Editing a nanobody against a Planctomycetota ribosome-associated protein

The starting design was a 125-residue nanobody set against a ribosome-associated protein from Planctomycetota, or possibly one domain of it. All structures and binding effects described here were computed, and none was measured.

Target sequence: MSETQPMIRLDDFLKAAGIVGTGGEAKVRIQAGEVLVNDEVETRRRRQLRTGDEVNWNSEVWVVEVTDDD

Starting design: EVQLVESGGGLVEAGGSLRLSCVASGLTFSNYDMAWFRQVPGQEREFVSHINSRGNIKYYADSVKGRFTISRDNAKNAMYLQMNELKPDDTAVYYCAARPAGSPGGSYAENYLFWGQGTQVTVSS

This is the structural model for those sequences.
């Protein structure tokens, strides 16, 4: 039996982490190919991120940690 | 008046651990995203880690990956940074900072409204 790990979508991460101000801005950056996930260009705004994933934007790299809300 | 007060800094040997605390007053803590920055004299403040207002979404600079853990306790108006496997390059003044939840530009120090006074961390080899 596998466990479902907590996750956040890439576009939601960029907003929640304060990297962009709006979902529209996140969409534009992602679909233009400006965002890397684990060193690969990611154009899908709904890409799922989990603990240990690395997001690269604007020559900066962030390591993500996602936990349950409660 | 908003105050952020850091504590927990000090001198530690390489490989050691420290836990930093930031206690906030004068704001509704749960409405703020929080971050740690650090600064070495003669350099710009460097982003270290960020935690959203609910505490479930965190991110870290690559340089501290796997060694530092950010957390918060909204009931205590406090944020923490657990620093393990410390290296001499981690030597800096560490600042806690707050900005309204959901504001853009979390890696830019200029977007933060409130800052603590800083606590010195010195890692000897």
């Amino acid at each position: 039996m596998s466990e479902t790990q907590p996750m956040i979508r890439l576009d939601d991460f960029l907003k929640a982490a304060g990297i962009v101000g709006t979902g529209g801005e996140a969409k534009v950056r992602i679909q233009a190919g400006e965002v890397l996930v684990n060193d690969e260009v990611e154009t899908r705004r709904r890409r799922q991120l989990r603990t240990g994933d690395e997001v690269n934007w604007n020559s900066e790299v962030w390591v993500v940690e996602v936990t349950d809300d409660d | 008046e908003v105050q952020l007060v850091e504590s927990g800094g000090g001198l530690v040997e390489a490989g050691g651990s420290l836990r930093l605390s930031c206690v906030a007053s004068g704001l509704t803590f749960s409405n703020y995203d929080m971050a740690w920055f650090r600064q070495v004299p003669g350099q710009e403040r460097e982003f270290v880690s960020h935690i959203n207002s609910r505490g479930n979404i965190k991110y870290y600079a690559d340089s501290v990956k796997g060694r530092f853990t950010i957390s918060r306790d909204n009931a205590k108006n406090a944020m923490y940074l657990q620093m393990n496997e410390l290296k001499p390059d981690d030597t800096a003044v560490y600042y806690c900072a707050a900005r309204p939840a959901g504001s853009p530009g979390g890696s830019y120090a200029e977007n933060y409204l409130f800052w603590g006074q800083g606590t010195q961390v010195t890692v000897s080899s």

Residues are numbered sequentially along each chain, without an antibody numbering scheme. The binder's CDR2 and adjoining framework lay along a target strand, with binder Asn56, Lys58 and Tyr60 making backbone hydrogen bonds to target Thr67, Glu65 and Val63, respectively. Between them, binder Ile57 rested against target Ile8, Phe13 and Val66, and binder Tyr59 against target Phe13, Ala17 and Trp62. Binder Arg54, Lys58 and Lys65 formed salt bridges with target Asp69, Glu65 and Glu54. CDR3 met the end of a target helix, around Ala17 and Gly18.

Each trial edited the best binder so far, called the parent.

1. The first edit was Gly106 to Ser in CDR3, where the glycine only grazed target Ala17 and Gly18. Predicted affinity was lower, and the starting design remained the parent. The serine lay against target Ala17 and hydrogen-bonded to its backbone, while binder Asn56 lost a hydrogen bond to target Asp69. Glycine's backbone freedom may have been worth more than the added contact.

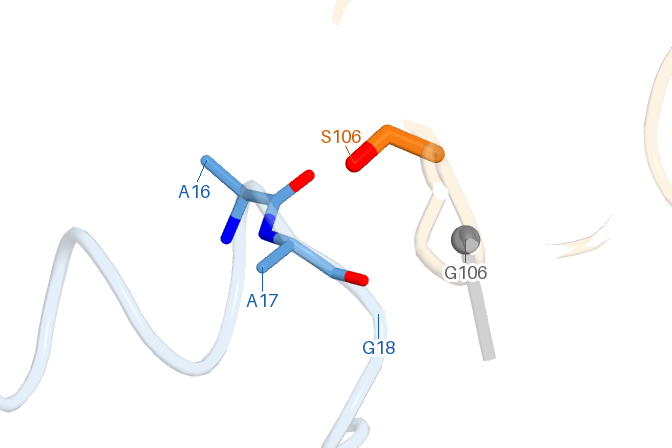
Gly106 to Ser near target Ala16, Ala17 and Gly18, with the old residue in gray, the new side chain in orange and target residues in blue. Each close-up shows one of several predicted models, with close polar atoms joined by dashes; a bond that most other predictions lack is treated as absent in the text.

2. Arg99 to Met replaced a CDR3 residue that hydrogen-bonded to the backbone of target Ala17. This design had higher predicted affinity and became the parent. Methionine made no lasting target contact, but the interface shifted around it. Binder Tyr59 moved its hydrogen bond from the backbone of target Ala17 to that of Ala16, and binder Gly105 let go of target Gly18. Binder Asp62 gained a backbone bond with target Val61, and binder Pro104 settled against target Lys15. The benefit was probably indirect, with the removal of arginine allowing a better seating.

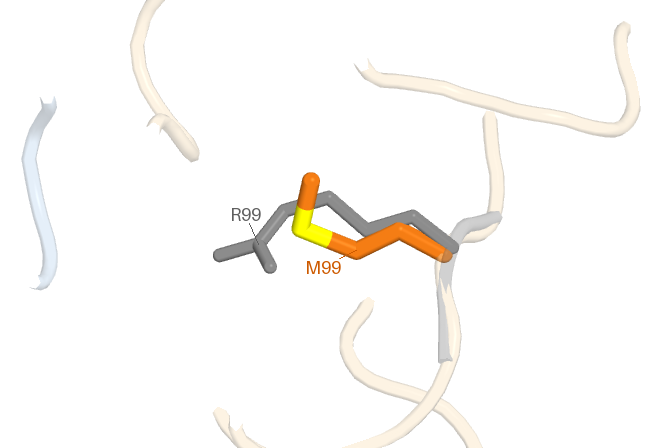
Arg99 to Met, with the old binder overlaid on the new pose and no target residue near enough to draw.

3. Pro104 to Lys altered the CDR3 residue now resting on target Lys15. Predicted affinity came out lower, so proline stayed. The lysine touched target Gly21 and hydrogen-bonded to its backbone, but binder Gly105 lost a backbone bond with target Lys15. Proline's rigid ring may have held its neighbour in position.

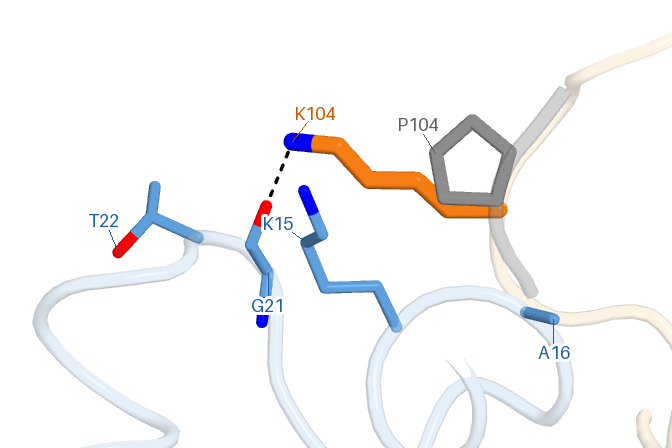
Pro104 to Lys, with target Lys15, Ala16, Gly21 and Thr22.

4. Met99 to Leu exchanged one nonpolar side chain for another at a position with no persistent target contact. Predicted affinity was essentially unchanged, and the parent kept methionine. Leucine also stayed clear of the target, although binder Ser107 gained contact with target Ala17. This suggested that losing arginine had mattered more than gaining methionine in particular.

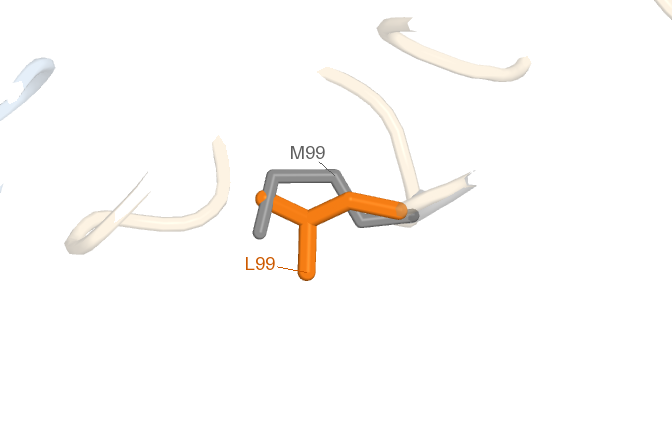
Met99 to Leu, with no target residue close enough to show.

5. In CDR2, Asn56 to Asp changed a residue that paired with the backbone of target Thr67 and leaned on target Asp69. The result was lower predicted affinity, and the edit was dropped. Aspartate kept both contacts, while binder Pro104 left target Lys15. A negative charge beside target Asp68 and Asp69 may have been unfavourable.

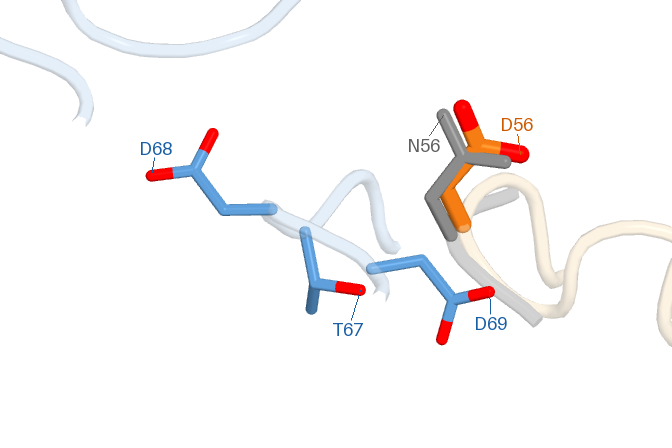
Asn56 to Asp beside target Thr67, Asp68 and Asp69.

6. Asn56 to Tyr put a large, neutral ring at the same site by target Thr67 and Asp69. Predicted affinity was much lower, so asparagine was retained. Tyrosine preserved the backbone bond and the packing, leaving the loss unexplained by contacts. Charge alone evidently could not account for the preference at this position.

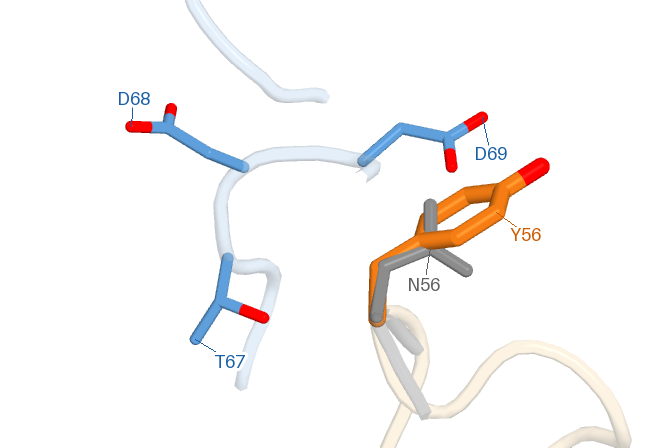
Asn56 to Tyr beside target Thr67, Asp68 and Asp69.

7. Ser107 to Phe replaced a CDR3 serine that hydrogen-bonded to the backbone of target Ala17 and both touched and hydrogen-bonded to target Trp62. The variant had far lower predicted affinity and was discarded. It could not be placed reliably on the target, so its contacts were unknown. A bulky ring without a hydroxyl plausibly could not occupy this small polar site.

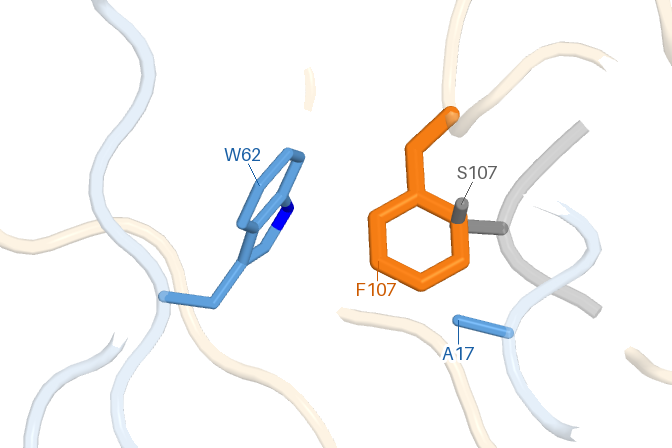
Ser107 to Phe, with target Ala17 and Trp62.

8. Gly105 to Tyr added a side chain where the CDR3 backbone bonded to the backbones of target Lys15 and Ala16. Predicted affinity was much lower, and glycine stayed. Tyrosine lay against target Gly18 and made neither bond. Binder Gly106 also lost its bond with target Ala16, and binder Pro104 and Tyr108 lost packing contacts. The ring probably displaced the loop from the helix end.

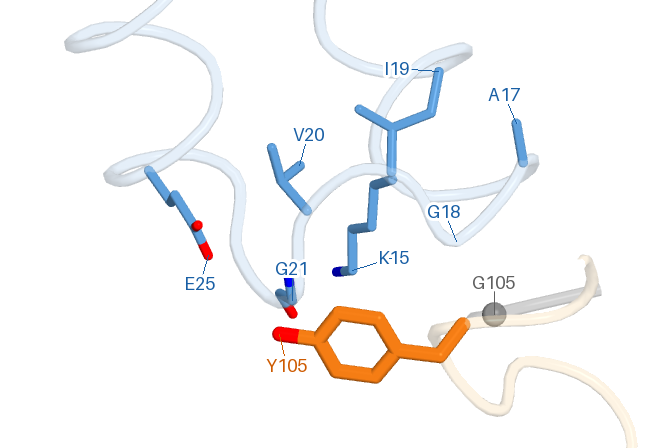
Gly105 to Tyr among target residues including Lys15, Ala17, Gly18 and Ile19.

9. Gly105 to Phe placed a ring without a hydroxyl on the same glycine, bonded in the parent to target Lys15 and Ala16. Far lower predicted affinity left the parent in place. The new residue's backbone bonded to target Gly18 instead. Binder Asp62 and Ser107 lost backbone bonds with target Val61 and Ala17, and binder Pro104 left target Lys15. Tyrosine's hydroxyl was therefore unlikely to have been the main problem.

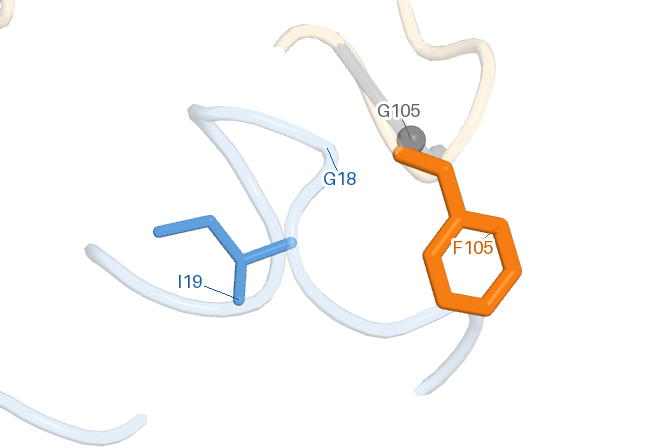
Gly105 to Phe near target Gly18 and Ile19, with the old binder overlaid on the new pose.

10. Lys58 to Leu changed a CDR2 residue that met target Glu65 through a backbone bond, packing and a salt bridge. Predicted affinity was lower with leucine, which was not kept. The backbone bond and packing survived, but the salt bridge was gone. Binder Tyr60 also stopped resting on target Glu65, while binder Arg54 gained packing with target Asp69. The missing charge pair was the likeliest cause.

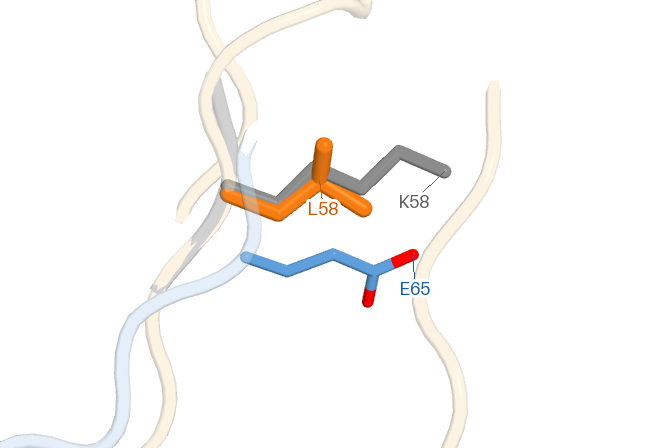
Lys58 to Leu opposite target Glu65.

11. Ile57 to Phe enlarged a CDR2 side chain that, in the current parent, packed only against target Ile8. Predicted affinity was higher, and this design, still carrying Met99, became the parent. Phenylalanine reached target Ile8, Phe13 and Ala16. Binder Ser107 gained packing with target Ala17, although binder Tyr60 lost its packing with target Glu65. The broader ring probably filled this hydrophobic patch more completely.

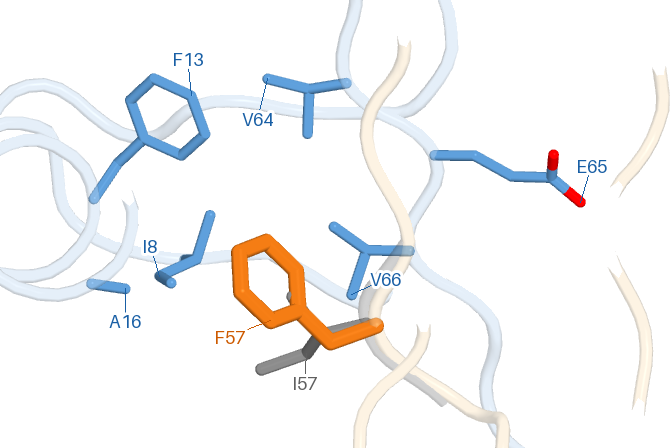
Ile57 to Phe, with target Ile8, Phe13, Ala16 and the strand from Val64 to Val66.

12. Ser107 to Asp introduced a charge where serine touched and hydrogen-bonded to both target Ala17 and Trp62. Predicted affinity was far lower, so serine remained. As with phenylalanine here, no dependable binding arrangement emerged. Both replacements were larger than serine and lacked its hydrogen-bond-donating hydroxyl, and either feature could have been responsible.

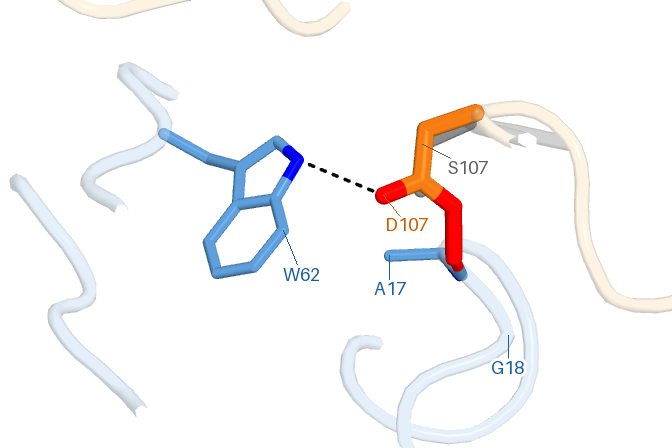
Ser107 to Asp, with target Ala17, Gly18 and Trp62.

13. Phe57 to Gly removed the ring lying against target Ile8, Phe13 and Ala16. This gave much lower predicted affinity and was not carried forward. Glycine merely brushed target Glu65, and binder Ser107 lost its packing with target Ala17 and its hydrogen bond to target Trp62. Uncovering the hydrophobic patch probably loosened CDR3 as well.

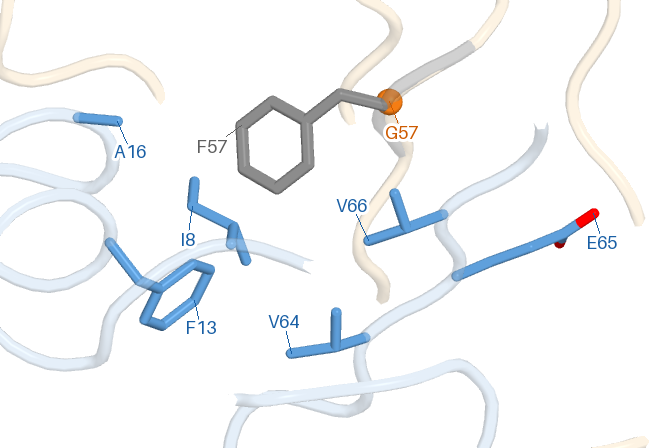
Phe57 to Gly, with target Ile8, Phe13, Ala16 and Val64 through Val66.

14. Gly105 to Trp put the largest side chain on the glycine bonded to target Lys15 and Ala16. Predicted affinity was much lower, and the parent stood. Tryptophan kept both backbone bonds and added contacts with target Gly18, Val20 and Gly21. However, binder Ser107 lost its hold on target Trp62, and binder Tyr108 left target Ala17. All three aromatic replacements thus seemed to cost contacts elsewhere in the loop.

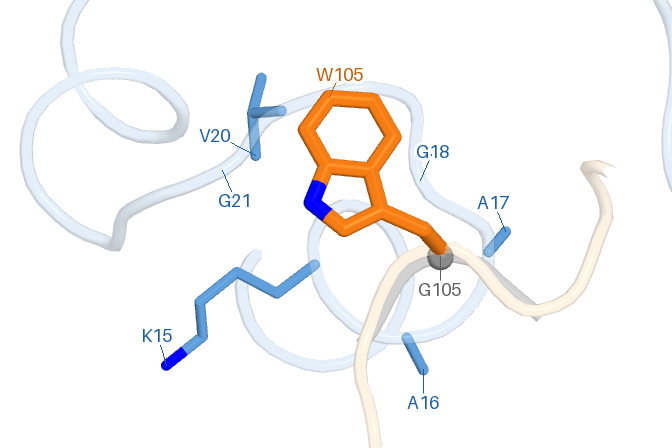
Gly105 to Trp, with target Lys15 through Gly18, Val20 and Gly21.

15. Gly106 to Gln edited a residue that now shared a backbone bond with target Ala16. The variant was set aside with far lower predicted affinity. Glutamine only skimmed target Ala16, Ala17 and Gly18. Binder Phe57 and Tyr59 lost their contacts with target Ala16, and binder Gly105 lost its bond with target Lys15. Together with the earlier serine edit, this suggested that the loop needed glycine's small size or flexibility here.

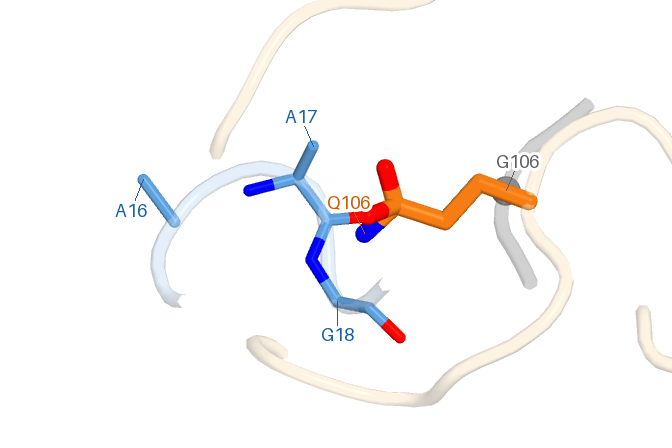
Gly106 to Gln near target Ala16, Ala17 and Gly18, with the old binder overlaid on the new pose.

16. Phe57 to Tyr added a hydroxyl to the ring touching target Ile8, Phe13 and Ala16. Predicted affinity was much lower, and phenylalanine was kept. Tyrosine still met target Ile8 and Phe13 but no longer Ala16. Binder Ser107 lost packing with target Ala17, while binder Tyr60 regained it with target Glu65. Burying a hydroxyl without a partner is costly, which may explain so large an effect in a nonpolar patch.

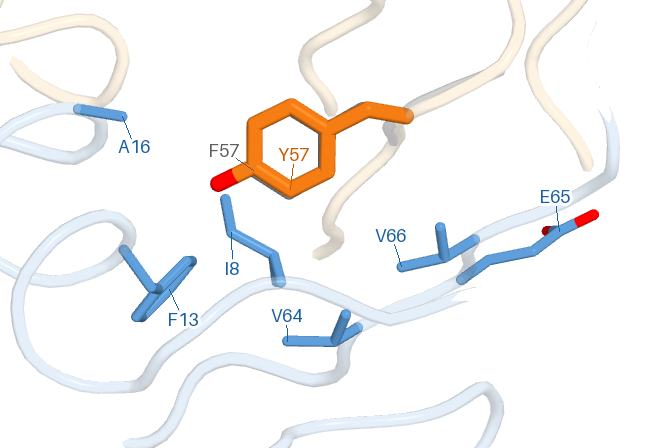
Phe57 to Tyr, with target Ile8, Phe13, Ala16 and Val64 through Val66.

The best design came from trial 11 and carried two edits, Arg99 to Met and Ile57 to Phe. Its predicted affinity was much higher than that of the starting design, and its interface was modelled with confidence.

Final design: EVQLVESGGGLVEAGGSLRLSCVASGLTFSNYDMAWFRQVPGQEREFVSHINSRGNFKYYADSVKGRFTISRDNAKNAMYLQMNELKPDDTAVYYCAAMPAGSPGGSYAENYLFWGQGTQVTVSS

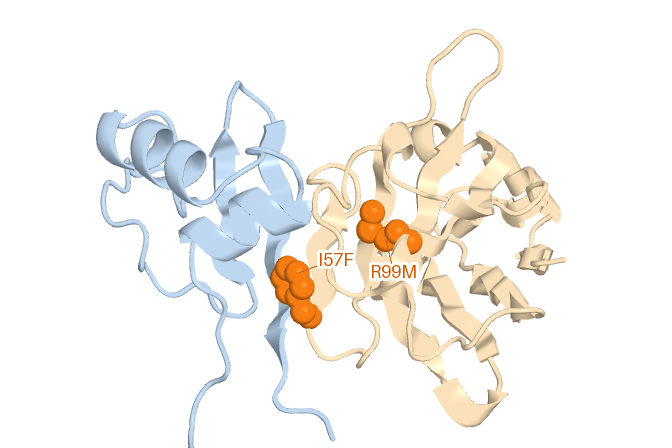
The final complex, with the target in pale blue, the binder in pale orange and the side chains of binder Phe57 and Met99 as orange spheres.

The predictions favoured a binder that paired with the target strand through the backbones of positions 56, 58, 60 and 62. Along this stretch they preferred asparagine to aspartate or tyrosine at 56, and a positive lysine at 58 opposite target Glu65. Binder position 57 was best served by a large ring without a hydroxyl, covering target Ile8, Phe13 and Ala16. Binder Tyr59, Tyr60 and Lys65 also supplied contacts, but alternatives were not tested.

In CDR3, the predictions favoured a compact loop with its backbone against the target's helix end: proline at 104, glycines at 105 and 106, and a small hydroxyl-bearing serine at 107 beside target Ala17 and Trp62. At binder position 99 they preferred a nonpolar residue to arginine. They argued against adding bulk or charge from 104 to 107, even where the new side chain made contacts of its own.